Student: Which surface of the target does this antibody Fv cover? The target is a helix-turn-helix DNA binding domain protein from Omegavirus.

Target sequence: MSLTDRLAARRQYATLSNNGCATCKWLATRSNQERADIDAWIDAGLSLTPLHEECVAEGLPVGLSAFTGHVRKCHKR

Starting design: VH: EVQLVQSGAEVKKPGESLRISCKGSGYTSPNDFIEWVRQMPGKGLEWMGDINPDNSITTYSPSFQGHVTISADKSISTAYLQWSSLKASDTAMYYCARDEVTIGRVLDYWGQGTLVTVSS VL: DIVMTQTPLSLPVTPGEPASISCKSSQSLLSSYSGRNQLTWYLQKPGQSPQLLIYWASNRASGVPDRFSGSGSGTDFTLKISRVEAEDVGVYYCQNTLSDPDTFGQGTKLEIK

Here is the predicted structure of the unmutated complex.
């Protein structure tokens, strides 16, 4: 993989993190499996309140309003 | 099957309050946001805002912030759009629509619309 | 706000002929996270609520005939109807779904001439 390819990949990731979504930044620190489990919860249509509570227990630094905003704007988009 | 049924047409005078409703059925996902869209007579569509009906967290278009209130009562699968003081310029068709969470920001089911007429 | 500009605003067509509608955004609608273009098309038939046609610029919604297709990327998008039928009359809207507010284009009225 060329330097150009590696920088393009890092730019894409940094752009998501720099859009001010603290939930997006926190998700970037999670494993692939943890992100997939969170995605599956949301896609199953389950309530965001208990999901948010569990994510806070794992260090998510935002309240339910910002987390709901993340699902609204960022989830799989 | 998802259906959204809105309250009936309204004829009001300036300064009166109004709340219109959007009741969902076949609605199984608390993460499906309900969005409100205005269409003024002979004009295009305008996004007004949305709500997560499970936790009542709302987002408003800047054009409508402070002019309308969006709310929900999840116990009866109903979202609301409300004015405390109507103006003649509020005369329009108002649609609610479901924002399907697995795609996001895509309105796949629409209510039939509620015509609001505000005239002296 | 992202401005969505549709052309033409009025589109008279002969039944059986193709139709093409342009939608241009003032900013790119390409999500750097997903690689998807966050551009949605709706049709509002006379006297009806809008109905979803195309999402992510090119994905047909369930039940939409294959004569409808969407294309484009970034700031330039096109909706095409390969052979217009009488039931296709109405107003077509594009919408930005990348960032708030989720602005619509002004609409393109498709009519049978």
């Amino acid at each position: 993989m060329s330097l150009t390819d590696r920088l393009a990949a890092r730019r894409q990731y940094a752009t998501l993190s720099n859009n001010g979504c603290a939930t997006c930044k926190w998700l970037a620190t999670r494993s692939n499996q943890e992100r997939a489990d969170i995605d599956a919860w949301i896609d199953a249509g389950l309530s965001l309140t208990p999901l948010h509570e569990e994510c806070v227990a794992e260090g998510l630094p935002v309240g339910l309003s910002a987390f709901t905003g993340h699902v609204r704007k960022c989830h799989k988009r | 099957e998802v259906q959204l049924v809105q309250s009936g047409a309204e004829v009001k005078k300036p300064g009166e309050s109004l709340r219109i409703s959007c009741k969902g059925s076949g609605y199984t996902s608390p993460n499906d946001f309900i969005e409100w869209v205005r269409q003024m007579p002979g004009k295009g569509l305008e996004w007004m805002g949305d709500i997560n009906p499970d936790n009542s967290i709302t987002t408003y278009s800047p054009s409508f912030q402070g002019h309308v209130t969006i709310s929900a009562d999840k116990s009866i699968s109903t979202a609301y759009l409300q004015w405390s003081s109507l103006k003649a310029s509020d005369t329009a068709m108002y649609y609610c629509a479901r924002d399907e969470v697995t795609i996001g920001r895509v309105l796949d089911y629409w209510g039939q619309g509620t015509l609001v007429t505000v005239s002296s | 706000d992202i401005v969505m500009t549709q052309t033409p605003l009025s589109l008279p067509v002969t039944p059986g002929e193709p139709a093409s509608i342009s939608c241009k955004s003032s900013q790119s609608l390409l999500s750097s996270y997903s690689g998807r273009n966050q551009l949605t098309w709706y049709l509002q038939k006379p006297g009806q609520s809008p109905q979803l046609l195309i999402y992510w610029a090119s994905n047909r919604a369930s039940g939409v005939p294959d004569r409808f297709s969407g294309s484009g990327s970034g700031t330039d998008f096109t909706l095409k109807i390969s052979r217009v039928e009488a039931e296709d009359v109405g107003v077509y809207y594009c919408q930005n779904t990348l960032s708030d507010p989720d602005t619509f284009g002004q609409g393109t009225k498709l009519e049978i001439k």

Tutor: It covers parts of several helices, a connecting loop and the positively charged C-terminal tail. Every structure here is modelled, and every effect on binding comes from a computed interface score, with no experiment behind it. Binder residues carry VH or VL, and all others are the target's. Numbering runs sequentially along each chain.

Student: What happens in the first trial, VH Ile57Asn in CDR-H2?

Tutor: It scores far below the start, which remains the working design. VH Ile57 rests against Leu64, Ser65 and Thr68, whereas the variant has no reliably predicted pose. A polar amide is probably a poor substitute for hydrocarbon on this helix face.

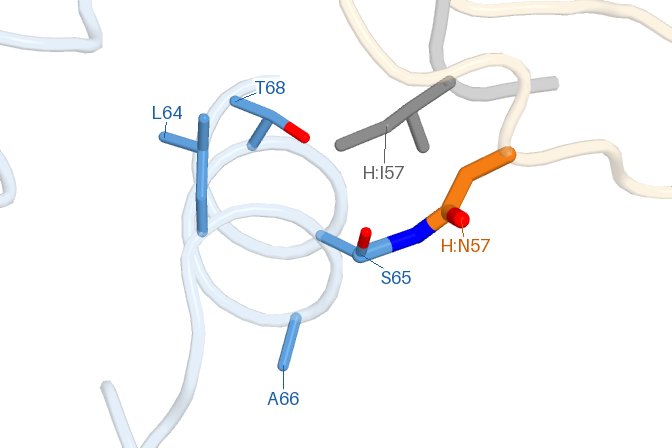
VH Ile57Asn near target Leu64, Ser65 and Thr68, with the old side chain gray, the new one orange and target residues blue. Here and below, any dashes link polar atoms that lie close in one sampled model; the discussion ignores those that don't recur across predictions.

Student: And VL Ser34Gln, in CDR-L1?

Tutor: It is superior by the score and becomes the working design. The serine touches Arg77 and hydrogen-bonds to its backbone. Glutamine lies against both Lys76 and Arg77, with a backbone-to-backbone hydrogen bond to the latter. Its longer reach seems to outweigh the loss of VL Gln38's bond to the Arg77 backbone and VH Pro30's contact with Leu46.

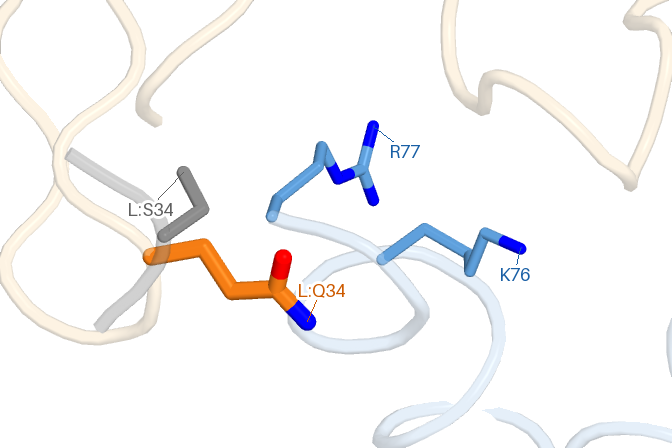
VL Ser34Gln beside target Lys76 and Arg77.

Student: How does VL Asp100Asn, in CDR-L3, fare?

Tutor: It scores below the working design. The aspartate forms salt bridges with Arg72 and Lys73, while asparagine makes no lasting contact. Since the two side chains are similar in size, the negative charge is probably what matters.

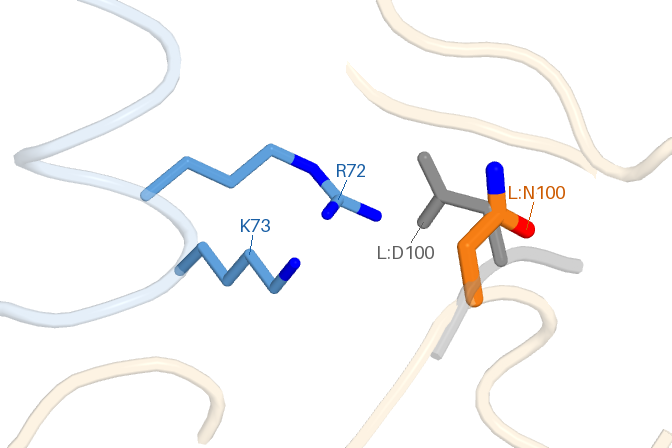
VL Asp100Asn with target Arg72 and Lys73.

Student: What about VH Arg105Lys, in CDR-H3?

Tutor: That mutation is inferior by the score. The arginine sits near the like charges of Arg72, Lys73 and Arg77, but also packs against both target arginines. Lysine stays near Arg72 without that packing. The flat guanidinium group may offer enough contact to offset repulsion, where lysine does not.

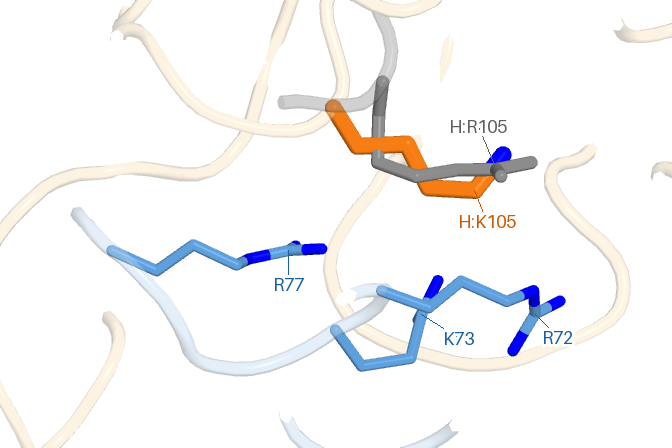
VH Arg105Lys near target Arg72, Lys73 and Arg77.

Student: What comes of VH Ile103Leu/VL Thr97Pro, in CDR-H3 and CDR-L3?

Tutor: The pair scores far below the working design. VH Ile103 grazes His75 and Arg77, and leucine holds no steady contact. VL Thr97 brushes Lys73 and Arg77, and proline gains a backbone hydrogen bond to Arg77. However, VL Gln34 loses its backbone bond to Arg77, and VL Asp100 its bridge to Lys73. This trial alone cannot apportion the blame.

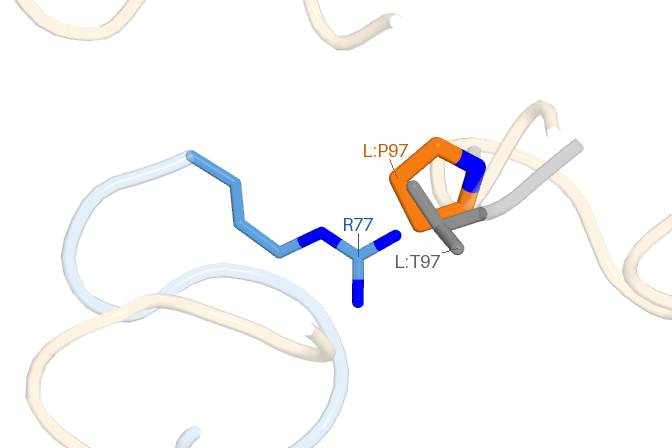
VL Thr97Pro beside target Arg77.

Student: And VH Ser29Asp/Asp54His, in CDR-H1 and CDR-H2?

Tutor: This variant is far inferior by the score. VH Ser29 hydrogen-bonds to the Gly45 backbone, and VH Asp54 to Ser47. The variant cannot be placed with confidence, so its contacts are unknown. Either mutation, or both, might disturb the polar fit to this loop.

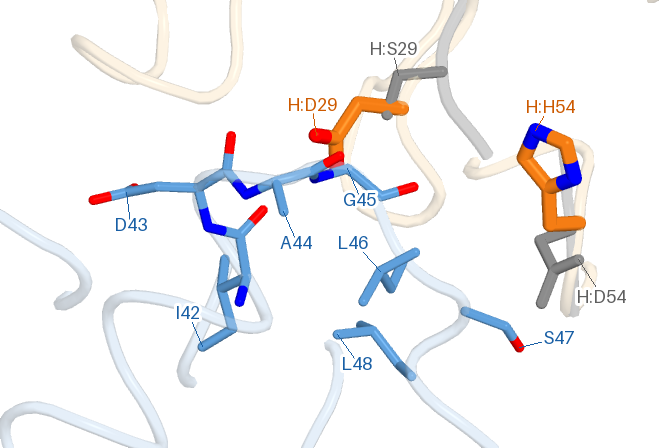
VH Ser29Asp/Asp54His laid onto the earlier pose, near target Ile42 through Leu48.

Student: What does VH Gly104Trp do in CDR-H3?

Tutor: It scores far below the working design. Glycine's backbone hydrogen-bonds to Arg77. Tryptophan instead meets Ile42, Val71 and His75 and bonds to Asp43, while the VL Gln34 backbone bond to Arg77 and the VL Asp100 bridge to Lys73 disappear. Its bulk may disrupt more than its new contacts repay.

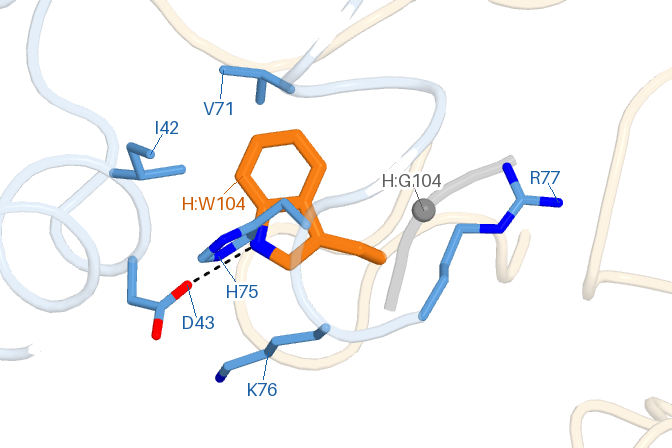
VH Gly104Trp among target Ile42, Asp43, Val71, His75 and Arg77.

Student: How about VL Leu98Trp, in CDR-L3?

Tutor: It scores about level and is not kept. Leucine only skims Lys73, whereas tryptophan leans on Gln12. Reaching that other helix brings no evident gain.

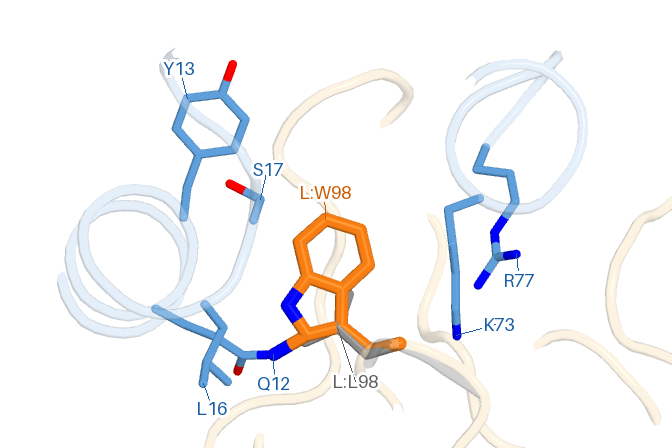
VL Leu98Trp near target Gln12 and Lys73, with the old binder laid onto the new pose.

Student: What does VH Ile103Leu do alone?

Tutor: It is inferior by the score. Faint contact with His75 and Arg77 gives way to faint contact with Lys76, and VL Asp100 again loses Lys73. Isoleucine's branching near the backbone may help shape the loop. The earlier pair falls further, suggesting that VL Thr97Pro adds harm in that combination.

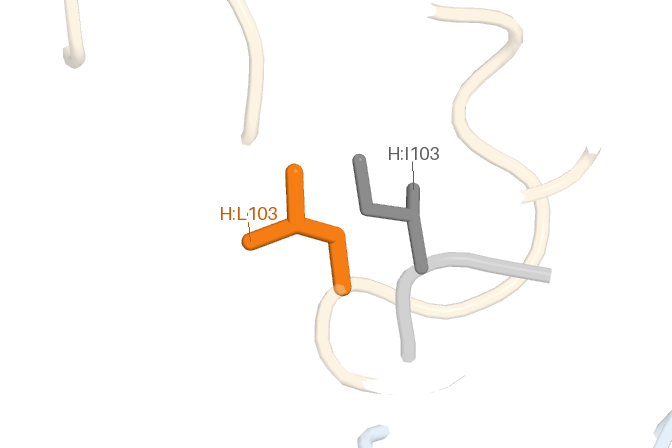
VH Ile103Leu, with no target residue close enough to draw.

Student: And VH Phe33Asp, in CDR-H1?

Tutor: The score is essentially unchanged, so phenylalanine stays. Its ring packs against Thr68 and Arg72, while aspartate forms a salt bridge with Lys76. VH Asp99 also gains a bridge to Lys76, but VL Tyr33 and VL Gln34 lose packing on the tail. Charge pairing appears to compensate for lost packing.

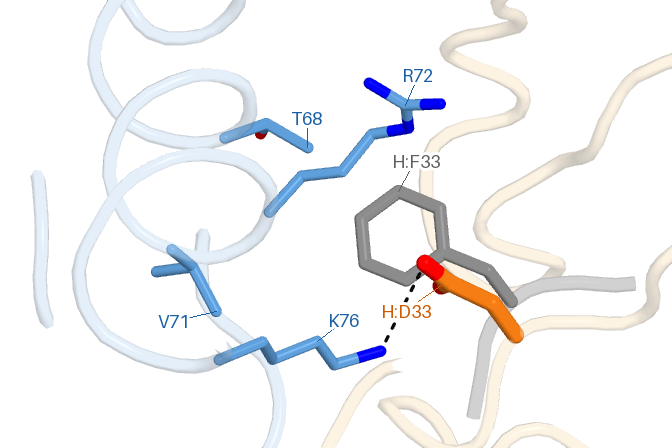
VH Phe33Asp with target Thr68, Val71, Arg72 and Lys76.

Student: How does VH Asn52His, in CDR-H2, turn out?

Tutor: It scores above the working design and is carried forward. Asparagine touches Thr68, while histidine spans Thr68 and Leu48. VH Asn31 also gains a hydrogen bond to the Ile42 backbone, and VH Arg105 packs against Lys73. The ring plausibly fills the space between the helices better while remaining polar.

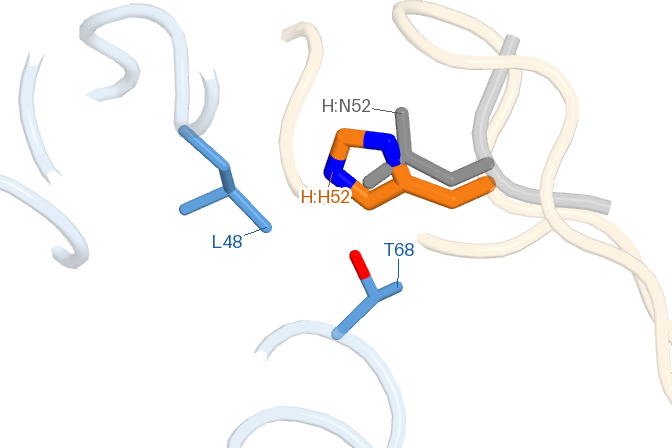
VH Asn52His beside target Leu48 and Thr68.

Student: What about VL Asp100Tyr?

Tutor: By the score, it is far inferior. The salt bridges to Arg72 and Lys73 give way to a glancing touch on Arg72, and VL Asp102 loses its bridge to Lys73 too. As with asparagine, the likely cause is the missing charge, perhaps compounded here by bulk.

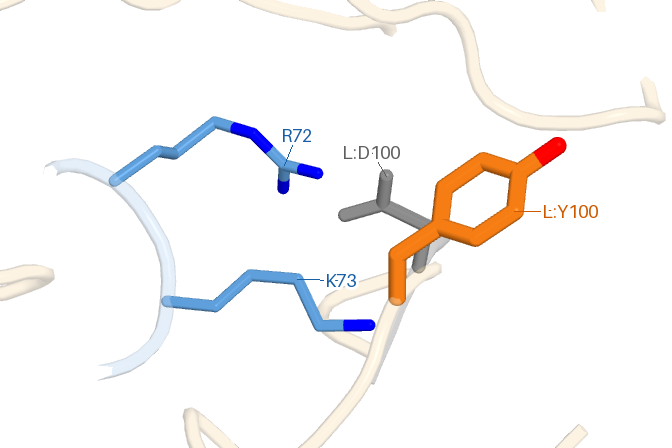
VL Asp100Tyr with target Arg72 and Lys73.

Student: What follows from VH Val106Ile/VL Gln38Leu, in CDR-H3 and CDR-L1?

Tutor: The pair is superior by the score, and both join the working design. Neither side chain at VH 106 has a steady target contact. At VL 38, leucine gives up glutamine's hydrogen bond to Arg77 but still packs there. VH Thr102 gains a backbone hydrogen bond to Lys76. The loops may settle better around the tail, but neither mutation can be credited alone.

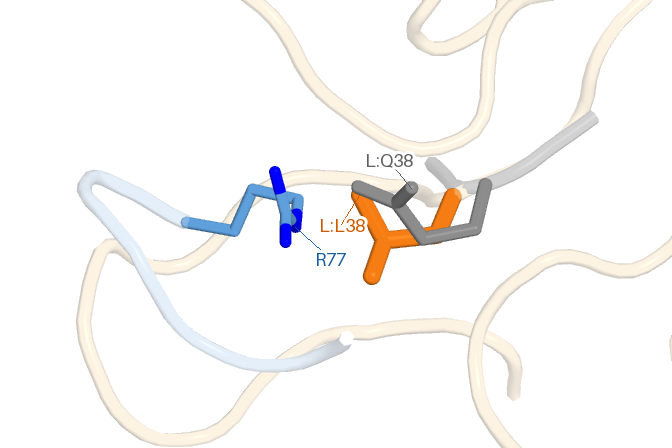
VL Gln38Leu beside target Arg77.

Student: And VH Ile103Arg?

Tutor: It scores below the working design, where the VH Ile103 backbone now hydrogen-bonds to Arg77. Arginine merely grazes His75 and Arg77, and VH Thr102 loses its bond to Lys76. Extra positive charge may suit the basic tail poorly, though leucine's result suggests that shape matters too.

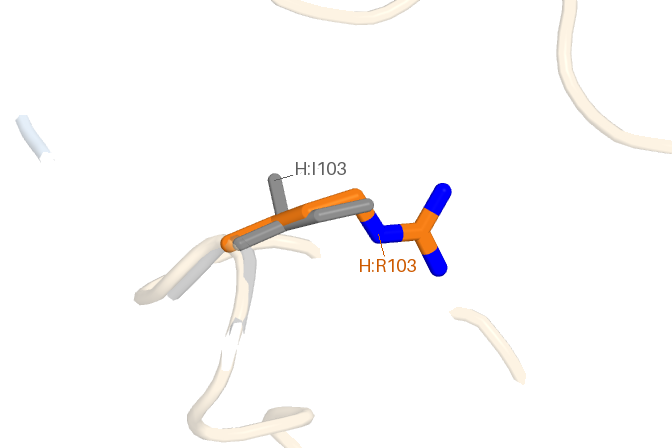
VH Ile103Arg, with no target residue within drawing distance.

Student: How does VH Gly104Glu fare?

Tutor: It is far inferior by the score. Glycine now only brushes Arg77. Glutamate lies along Arg72 through Lys76 and hydrogen-bonds to the His75 and Lys76 backbones, yet VH Thr102 and VH Ile103 lose their backbone bonds to the tail. Together with tryptophan, this suggests that the loop needs glycine's small size or flexibility, even when the replacement's charge complements the target.

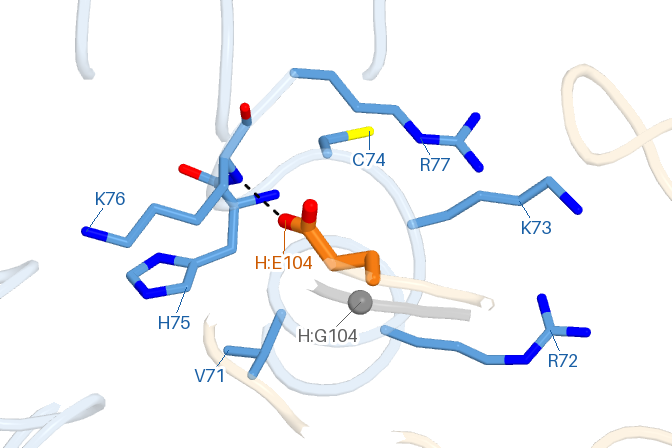
VH Gly104Glu alongside target Val71 through Arg77.

Student: What happens with VH Phe33Leu/VL Tyr33Val, in CDR-H1 and CDR-L1?

Tutor: Together they score far below the working design. VH Phe33 covers Thr68, Val71 and Arg72, of which leucine keeps only Arg72. VL Tyr33 rests on Arg77, while valine scarcely reaches it or Leu16. The pose shifts, and VH Ile103 loses its bond to Arg77. Removing either ring could be responsible.

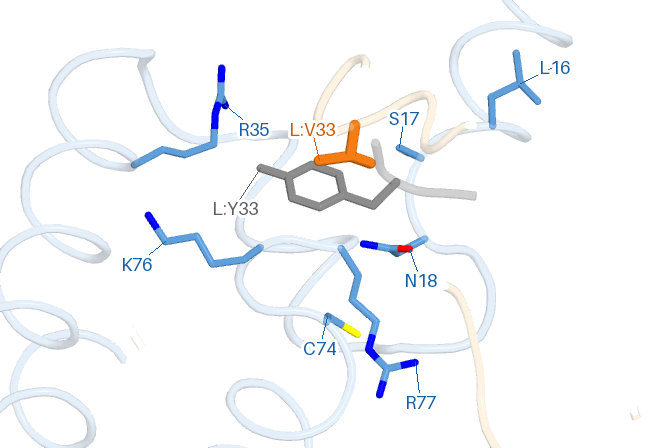
VL Tyr33Val near target Leu16, Lys76 and Arg77.

Student: What about VH Phe33Trp?

Tutor: That is far inferior by the score. Phenylalanine fits against Thr68, Val71 and Arg72, but no dependable pose emerges with tryptophan. The larger ring may crowd the helix, though there are no contacts to confirm it.

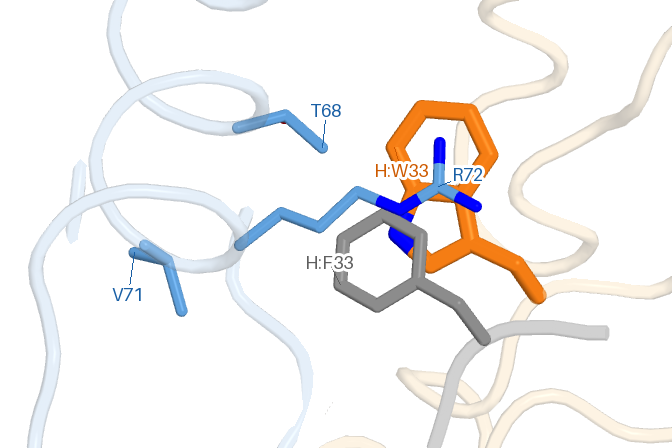
VH Phe33Trp with target Thr68, Val71 and Arg72.

Student: And VH Phe33Ile?

Tutor: It scores far below the working design. Isoleucine keeps none of the ring's contacts, the binder shifts, and VH Thr102 loses its bond to Lys76. Hydrophobicity alone seems insufficient. Aspartate, tolerated in an earlier working design, at least supplies a salt bridge in exchange.

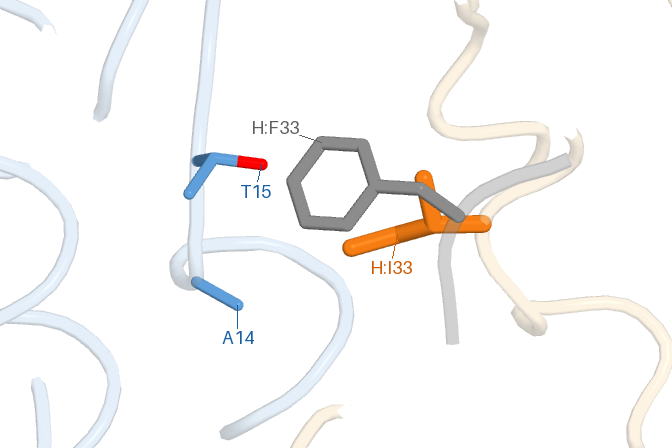
VH Phe33Ile near target Ala14 and Thr15, with the old binder laid onto the new pose.

Student: Which design is best overall?

Tutor: The one carrying VH Asn52His/Val106Ile and VL Ser34Gln/Gln38Leu. It scores far above the start, and its interface is predicted with confidence.

Final design: VH: EVQLVQSGAEVKKPGESLRISCKGSGYTSPNDFIEWVRQMPGKGLEWMGDIHPDNSITTYSPSFQGHVTISADKSISTAYLQWSSLKASDTAMYYCARDEVTIGRILDYWGQGTLVTVSS VL: DIVMTQTPLSLPVTPGEPASISCKSSQSLLSSYQGRNLLTWYLQKPGQSPQLLIYWASNRASGVPDRFSGSGSGTDFTLKISRVEAEDVGVYYCQNTLSDPDTFGQGTKLEIK

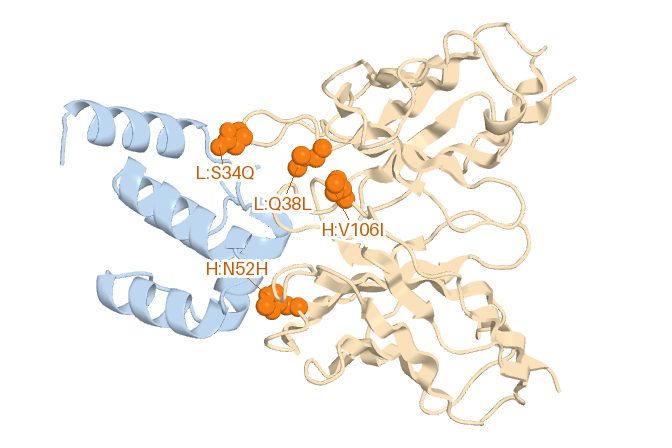
The final complex, with the target pale blue, the binder pale orange and the side chains that differ from the start as orange spheres.

Student: So what does this target want from a binder?

Tutor: The predictions favor carboxylates facing the basic helix: VH Asp50 and VL Asp100 at Arg72, and VL Asp100 and VL Asp102 at Lys73. Around Thr68 they favor close packing, from hydrophobic VH Ile57, the ring of VH Phe33, and VH His52, which also reaches Leu48. Small polar VH Asn31 and VH Asp54 supply hydrogen bonds to the loop at Leu46 and Ser47.

At the tail, they favor side chains that lie along Arg77, as VL Tyr33, VL Gln34 and VL Leu38 do, and a CDR-H3 that offers backbone hydrogen bonds while keeping VH Ile103, VH Gly104 and VH Arg105. They argue against neutralizing VL Asp100, putting a polar amide at VH 57, enlarging VH Gly104, or treating other hydrophobic residues as interchangeable with VH Phe33. New contacts that displace the existing hold on the tail tend to bring no predicted gain.